# Editing a minibinder against a Bradyrhizobium oxidoreductase

The starting design is a 63-residue minibinder that lays its fourth strand alongside a strand of its target, an SDR family NAD(P)-dependent oxidoreductase from Bradyrhizobium. The binder's sheet and helix rest against neighbouring target helices. All structures and binding effects here are computed, and only experiments could confirm them.

Target: MDFLGSPIQQWRDLFAVNVDGVLYMTRAALPHLIESGGSIVNVSSLSGLGGDRGLSFYNATKGAVSNLTRSLALEFGPRGVRINAVCPSLTLTHLTMPILEQYPELLAKLVGRIPLGRAAQSEEVASVIAFLASDDASFVNGVNLPVDGGVDASTGQASFV

Starting design: MKVLKLKDGSLIFYDPDGKVVAIVVKDKKGKLIVVNLPSYSLEDAKEILKKLGIKPDDLIEDN

Predicted structure:
């Protein structure tokens, strides 16, 4: 995705899905969540925590989701609602598997950056979502939790070893 | 936007392309859980439903 060459409509389309969808659902759900003492888990991305060359529009949408998570957690925590995000990296899903199979060199490059040495299974991300939603996470609020095999733990410097 | 209602009252919100937008689940204590997961396939959302204790085969389609 080229920042200067990408149509502005692509930005609007990404925001409509990735940001406005979260906004609408969250606004509709919050009165009921307050009544029940419930919680929200937003699926953000590592792209909500750091920048990726060539993904500026997507990065902007996930940055918005990640920081909205923090803001709403502060505002609605006193109302008994926990609001958290997961930030996955490379994950094998029905959406991603066909793409990764078509580009095995890209897959190898991406996996080479993951300390656990593989992509996550969709079940592994789902397990973290379920944890954050559960009473086992009763004191976890406003977190953007990487589910990334260690990618976000890096300084970004080339490996010394 | 469309809504699937599960037998237990849980909701799956999805777009005309069949991609999940959000799920709303009630836990055993009656607390609501909302997961915002734009552009998920229904199949990938089923893993989350399983972890939240909801059986995917109990889906009731909204016609």
């Amino acid at each position: 995705m080229d920042f200067l060459g990408s149509p502005i409509q692509q930005w609007r389309d990404l925001f409509a899905v990735n940001v406005d969808g979260v906004l609408y659902m969250t606004r509709a759900a919050l009165p009921h969540l307050i009544e029940s003492g419930g919680s929200i888990v937003n699926v953000s991305s590592l792209s909500g925590l750091g920048g990726d060359r060539g993904l500026s529009f997507y990065n902007a949408t996930k940055g918005a989701v990640s920081n909205l998570t923090r803001s709403l957690a502060l505002e609605f925590g006193p109302r008994g609602v926990r609001i958290n995000a997961v930030c996955p990296s490379l994950t094998l899903t029905h959406l991603t598997m066909p793409i990764l199979e078509q580009y095995p060199e890209l897959l190898a490059k991406l996996v080479g950056r993951i300390p656990l040495g593989r992509a996550a299974q969709s079940e592994e991300v789902a397990s973290v979502i379920a944890f954050l939603a559960s009473d086992d996470a009763s004191f976890v609020n406003g977190v953007n939790l990487p589910v990334d095999g260690g990618v976000d733990a890096s300084t970004g410097q080339a490996s010394f070893v | 936007m469309k809504v699937l209602k599960l037998k237990d009252g849980s909701l799956i919100f999805y777009d005309p392309d069949g991609k999940v937008v959000a799920i709303v689940v009630k836990d055993k204590k009656g607390k609501l859980i909302v997961v915002n997961l734009p552009s998920y396939s229904l199949e990938d959302a089923k893993e989350i439903l399983k972890k939240l204790g909801i059986k995917p085969d109990d889906l009731i389609e909204d016609n």

Binder L32, V34 and N36 make backbone hydrogen bonds along the target strand from S39 to V43. On one side, binder F13 and A22 cover target M25. On the other, binder I48, K51 and L52 meet the target helix carrying A126 and A130.

Each candidate is compared with the template, the best design so far. Edited positions always belong to the binder.

## V34W + N36E

What do an indole and an acid do on the pairing strand?

Prediction: The candidate ranks much lower. In the template, V34 touches target L33, and N36 hydrogen-bonds to target T26 and N42. The edited binder cannot be placed reliably, so crowding or a buried charge are only possible explanations.

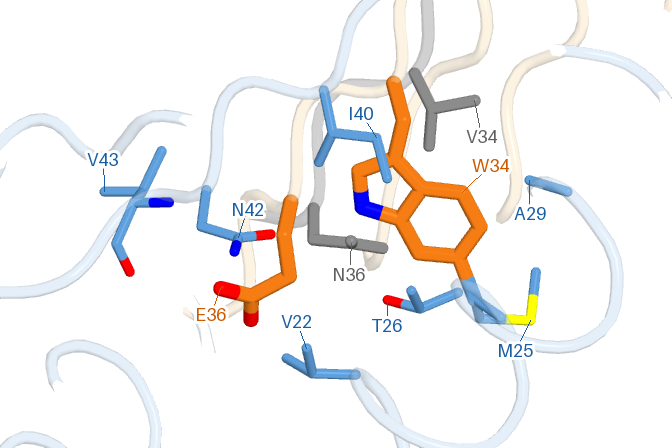
V34W and N36E near target M25, T26 and N42, with old side chains gray, new ones orange and target residues blue. The close-ups each come from a single predicted structure, whose polar contacts are dashed; a bond that most other predictions lack is treated as absent in the text.

## E47I + I48V

How does the helix respond to losing a charge and shortening an isoleucine?

Prediction: The pair is advantageous and becomes the template. E47 sits near the like charge of target E123, whereas I47 rests against target S122 and E123. V48 keeps the contacts with target A126 and I129, and binder D44 gains a hydrogen bond to target S122. Reduced repulsion or a better fit could contribute.

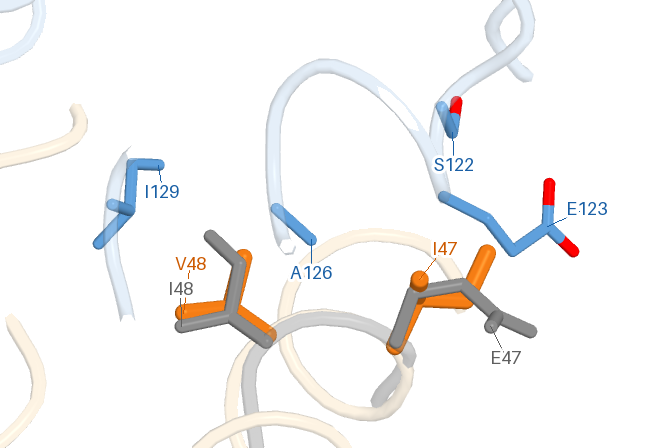
E47I and I48V beside target S122, E123, A126 and I129.

## K29L + L32G + S39I

What follows from changing the loops around the pairing strand and removing a leucine side chain?

Prediction: This candidate ranks lower. L29 gives up the salt bridge to target D135, and G32 keeps its backbone bonds but leaves target H32. Firmer contact between the new I39 and target V17 apparently does not compensate.

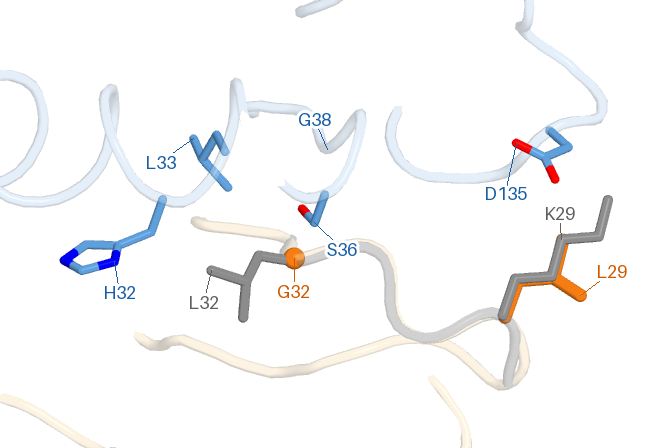
K29L and L32G with target H32, L33, S36 and D135.

## L32F + N36R

How do larger side chains fare along the strand?

Prediction: They are strongly damaging together. F32 keeps leucine's contacts. R36 trades the hydrogen bonds to target T26 and N42 for one to the backbone of target V17, while binder A22, L37 and P38 lose contacts. Arginine may be too long for this site.

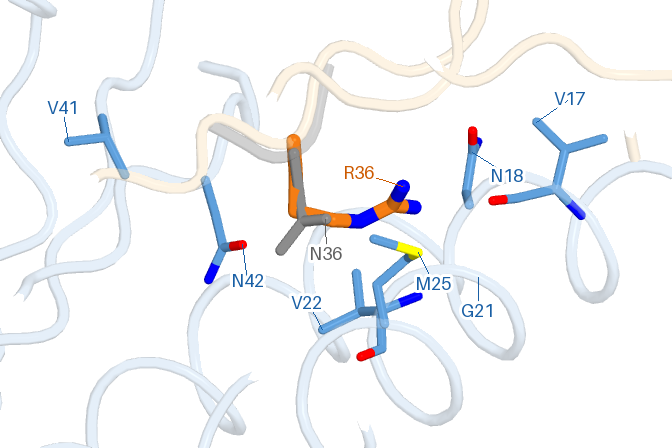
N36R among target V17, G21, V22, M25 and N42.

## L32M + D44E

What about a flexible hydrophobe and a longer acid?

Prediction: The pair is tolerated, and the template stays. M32 adds target A29 and L33 to leucine's contact with H32. E44 hydrogen-bonds to target T93 in place of H94 and S122. Gains and losses may balance.

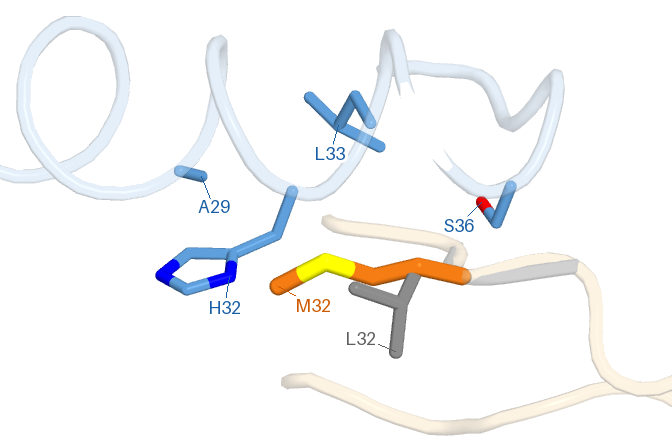
L32M beside target A29, H32, L33 and S36.

## V35L + S41Y + I47N

What happens with two larger residues and a polar one on the helix?

Prediction: The ranking falls sharply. L35 keeps target I129 and adds target V41, and Y41 settles onto target H94 and L95. However, N47 largely withdraws from the target helix, and binder L37 and P38 lose contacts. The added bulk may unseat that loop.

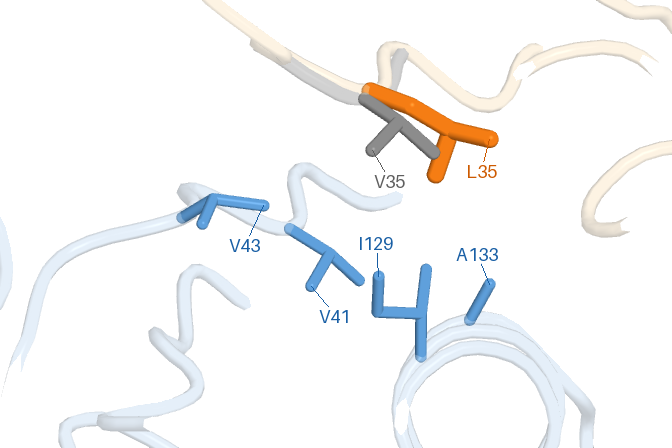
V35L near target V41, V43, I129 and A133.

## D44L + K51Q

What comes of neutralizing two helix charges?

Prediction: The result ranks far lower. L44 touches target S122 but cannot make aspartate's side-chain hydrogen bonds to S122 and H94. Q51 still bonds to target S127 but no longer reaches E123, an acid that plausibly favors lysine. Either loss could matter.

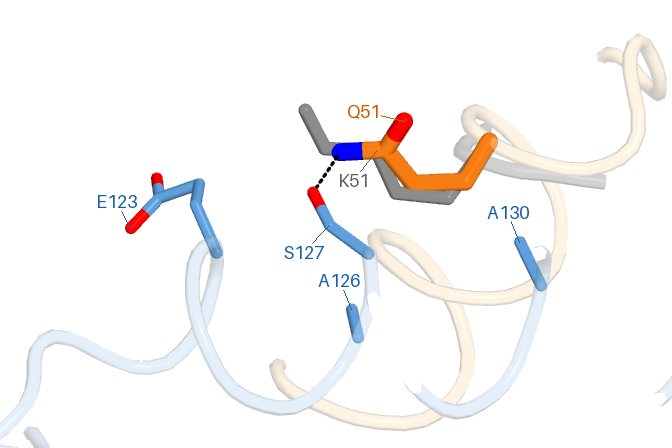
K51Q facing target E123, A126, S127 and A130.

## F13Y + K26R + L37M

How do three conservative edits compare?

Prediction: This candidate ranks higher and becomes the template. Y13 still covers target M25, M37 still meets target V43, and R26 grazes target S36, where lysine has no lasting contact. Binder P38 gains target V22, while binder D44 lets go of target H94. These shifts do not clearly explain the gain.

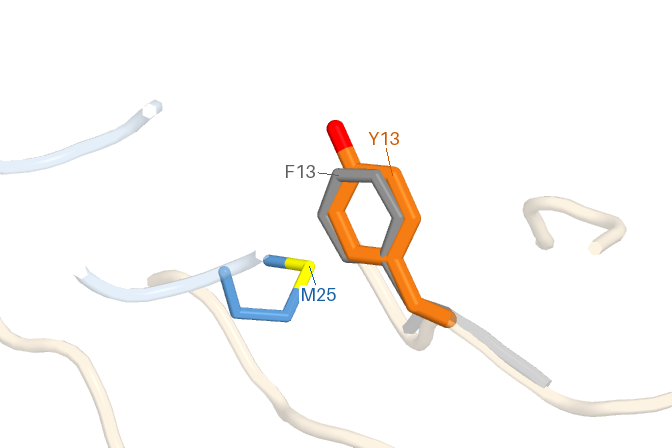
F13Y against target M25.

## A22L + L52M

What do longer hydrophobes do on either flank?

Prediction: The combination is severely damaging. L22 and M52 keep their respective partners, target M25 and A130, but binder M1 and Y13 both lose M25. Leucine may push away neighbours that alanine leaves room for.

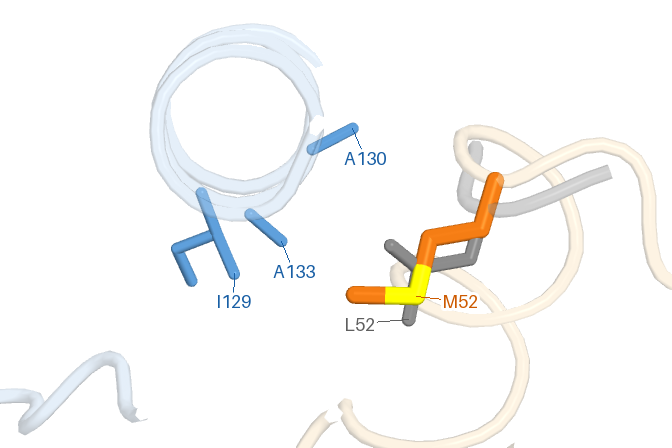
L52M near target I129, A130 and A133.

## K31R + L32M

What if adjacent strand residues change while keeping their character?

Prediction: The ranking is about level, so the template stays. R31 retains lysine's salt bridge to target D135 and adds contact with target S36. M32 touches target H32 and L33, as leucine does here. The preserved chemistry probably explains the tie.

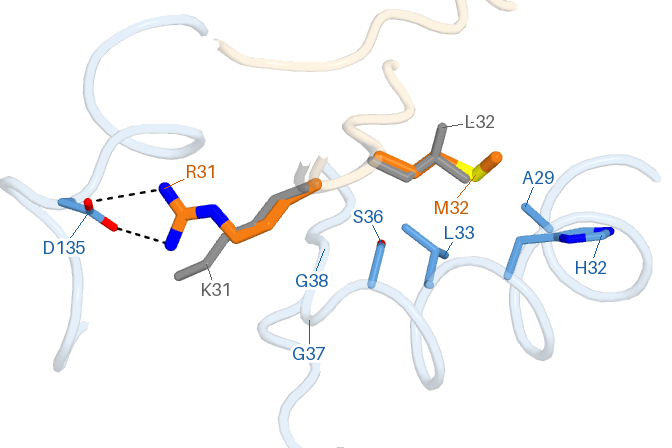
K31R and L32M with target H32, L33, S36 and D135.

## K31R + Y40Q

How does the same arginine fare with a loop aromatic replaced?

Prediction: These edits are tolerated but not kept. R31 again pairs with target D135. Q40 gives up tyrosine's contact with target V43, and binder P38 loses target V22, suggesting that neither contact is essential.

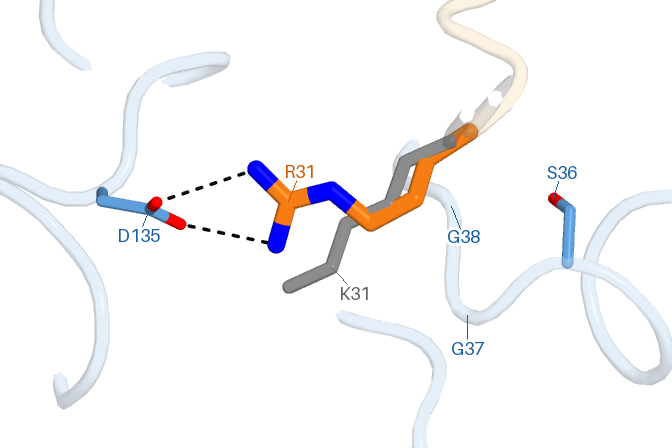
K31R beside target S36, G37 and D135.

## V35G + L52E

What happens when two hydrophobes become glycine and an acid?

Prediction: The candidate ranks lower. G35 has no side chain to meet target I129, and glycine generally destabilizes strands. E52 still lies against target A130, but a carboxylate probably suits that nonpolar surface less than leucine does.

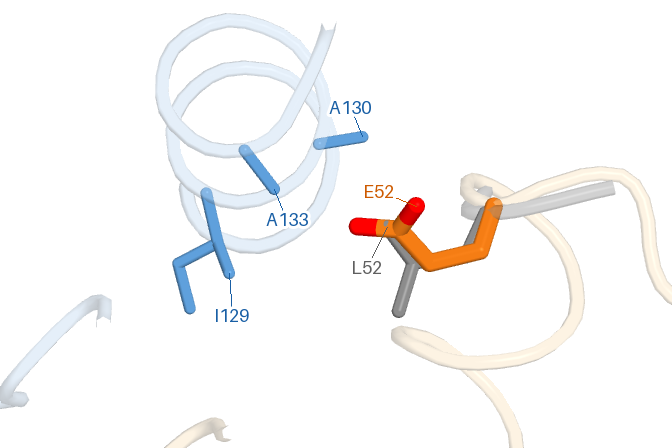
L52E near target I129, A130 and A133.

## N36R + K51E

What does a new strand charge do alongside a charge reversal on the helix?

Prediction: Together they are highly damaging. R36 again loses the hydrogen bonds to target T26 and N42, bonding instead to the backbone of target V17 and G21. E51 loses its bond to target S127 and its contact with E123, which may repel it. Binder D44 regains target H94 without rescuing the candidate.

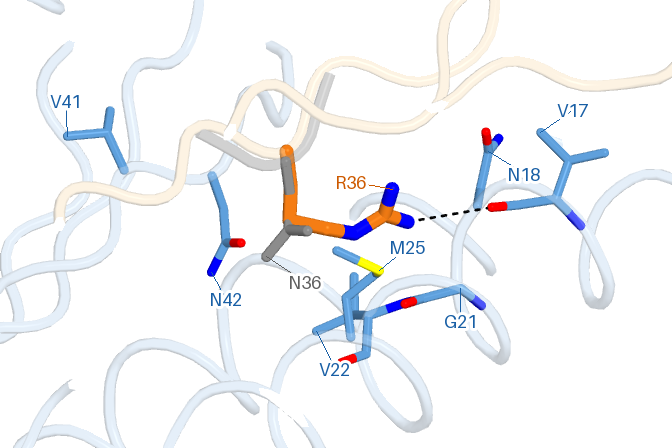
N36R with target V17, G21, V22 and N42.

## K31Y + P38Y

How do tyrosines fare at opposite ends of the pairing strand?

Prediction: They rank far below the template. Y31 cannot form the salt bridge to target D135, and Y38 keeps target V17 but loses N18 and V22. Binder L32 also switches a backbone bond from target S36 to G37, and binder V34 leaves target L33, suggesting a shifted strand.

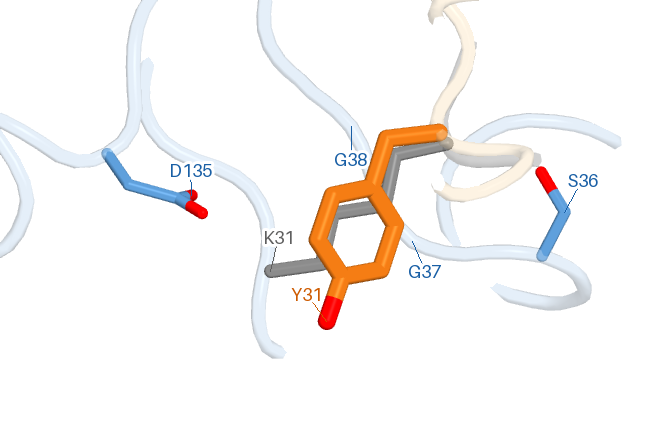
K31Y near target S36, G37 and D135.

## Y13Q + L52I

What follows from exchanging a ring for an amide, and leucine for its isomer?

Prediction: The pair is damaging. Q13 only brushes target M25, and binder M1 loses it, although binder V24 and V34 now touch it. I52 keeps target A130. Losing aromatic cover over the methionine is a plausible cause, but isoleucine's shape could contribute.

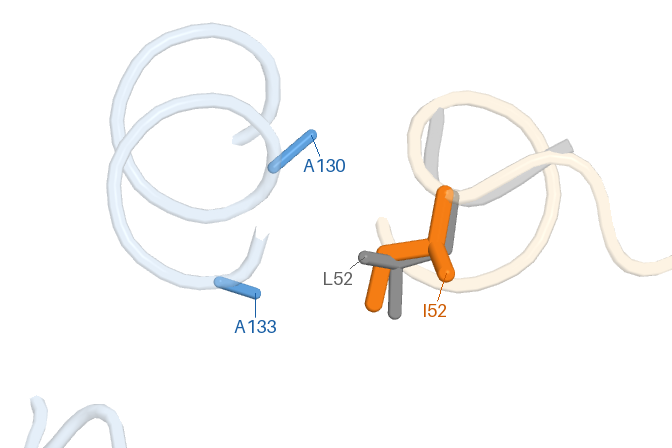
L52I beside target A130 and A133.

## V34L + Y40H

What about a slightly larger strand residue and a smaller loop ring?

Prediction: Both are tolerated together, leaving the template in place. L34 preserves the backbone pairing and touches target M25 and I40 instead of L33. H40 keeps tyrosine's contact with target V43. Position 34 seems to have room for modest growth.

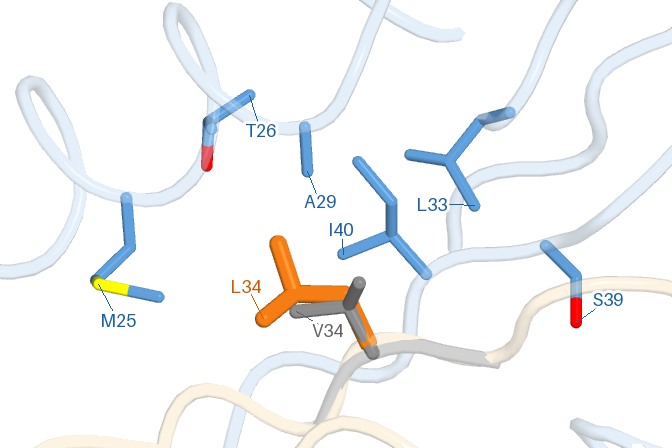
V34L among target M25, L33, S39 and I40.

## K31R + D44E + I54V

What happens when both charges are preserved and a loop residue shrinks?

Prediction: The candidate ranks about the same and is not carried forward. R31 holds target D135, while E44 hydrogen-bonds to target H94 rather than S122, suggesting that this acid can use alternative partners. Neither residue at position 54 has a lasting target contact.

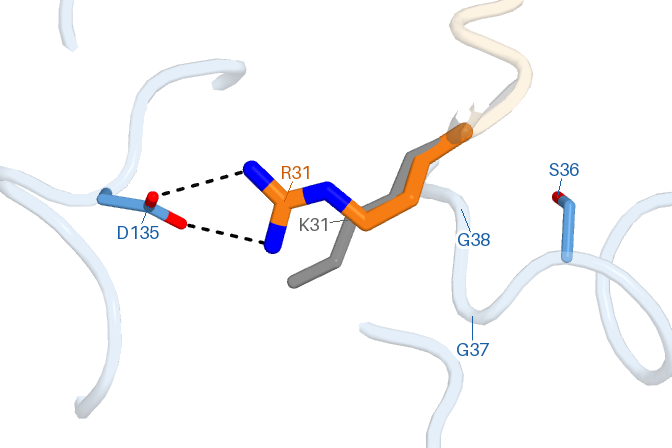
K31R with target S36, G38 and D135.

## K29H + L52G

What do a loop histidine and a helix glycine bring?

Prediction: The ranking drops. H29, probably mostly neutral, loses lysine's salt bridge to target D135. G52 scarcely reaches target A130 and may also loosen the binder's helix.

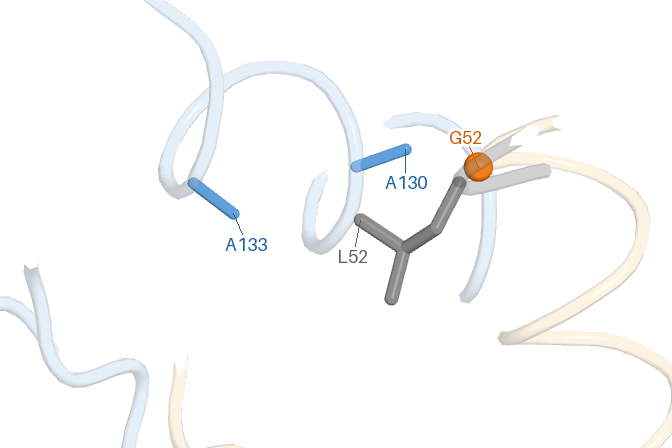
L52G near target A130 and A133.

## R26K + I47E

What happens when two positions return to their starting residues?

Prediction: The reversals are tolerated, and the template stays. K26 loses a faint contact with target S36. E47 again sits near the like charge of target E123 but also rests against E123 and A126. This suggests that the earlier gains owe more to the other edits, though none is tested alone.

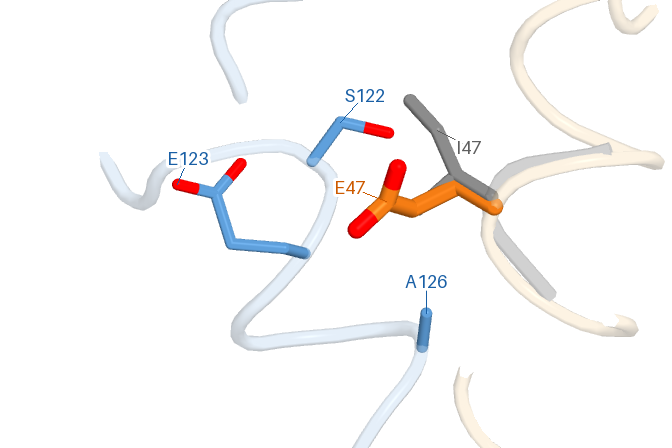
I47E beside target S122, E123 and A126.

## The final design

The best design carries F13Y + K26R + L37M + E47I + I48V. It ranks higher than the start, and its interface is predicted with confidence.

Final design: MKVLKLKDGSLIYYDPDGKVVAIVVRDKKGKLIVVNMPSYSLEDAKIVLKKLGIKPDDLIEDN

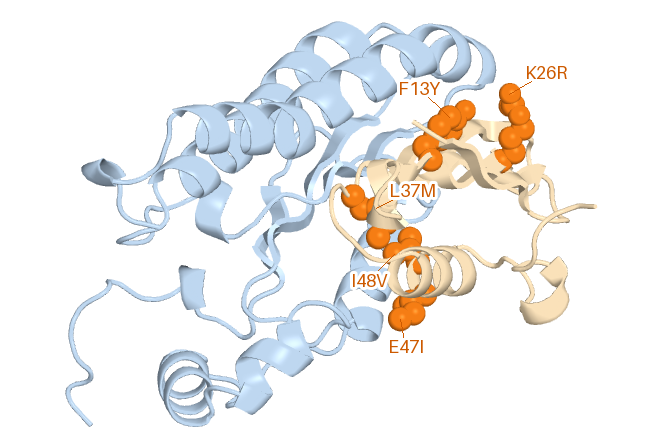
The final complex, with the target pale blue, the binder pale orange and side chains that differ from the start as orange spheres.

## What this target wants

Because edits come in groups, single-position preferences are inferences. The predictions favor a binder strand paired with target S39 to V43, with leucine or methionine at 32, valine or leucine at 34, and valine at 35. At binder position 36 they favor asparagine, whose compact amide bonds to target T26 and N42, followed by methionine at 37 and proline at 38.

Over target M25, they favor an aromatic residue at binder position 13 beside a small one at 22. Target D135 appears to suit lysine at binder position 29 and lysine or arginine at 31. On the binder helix, the favored pattern is an acid at 44, valine at 48, lysine at 51 and leucine at 52. Binder positions 26, 40, 47 and 54 allow some variation.

The predictions argue against combinations that put a charge at binder position 36, add much bulk at 22, 34 or 38, remove the charges at 29, 31, 44 or 51, or replace interface hydrophobes with glycine.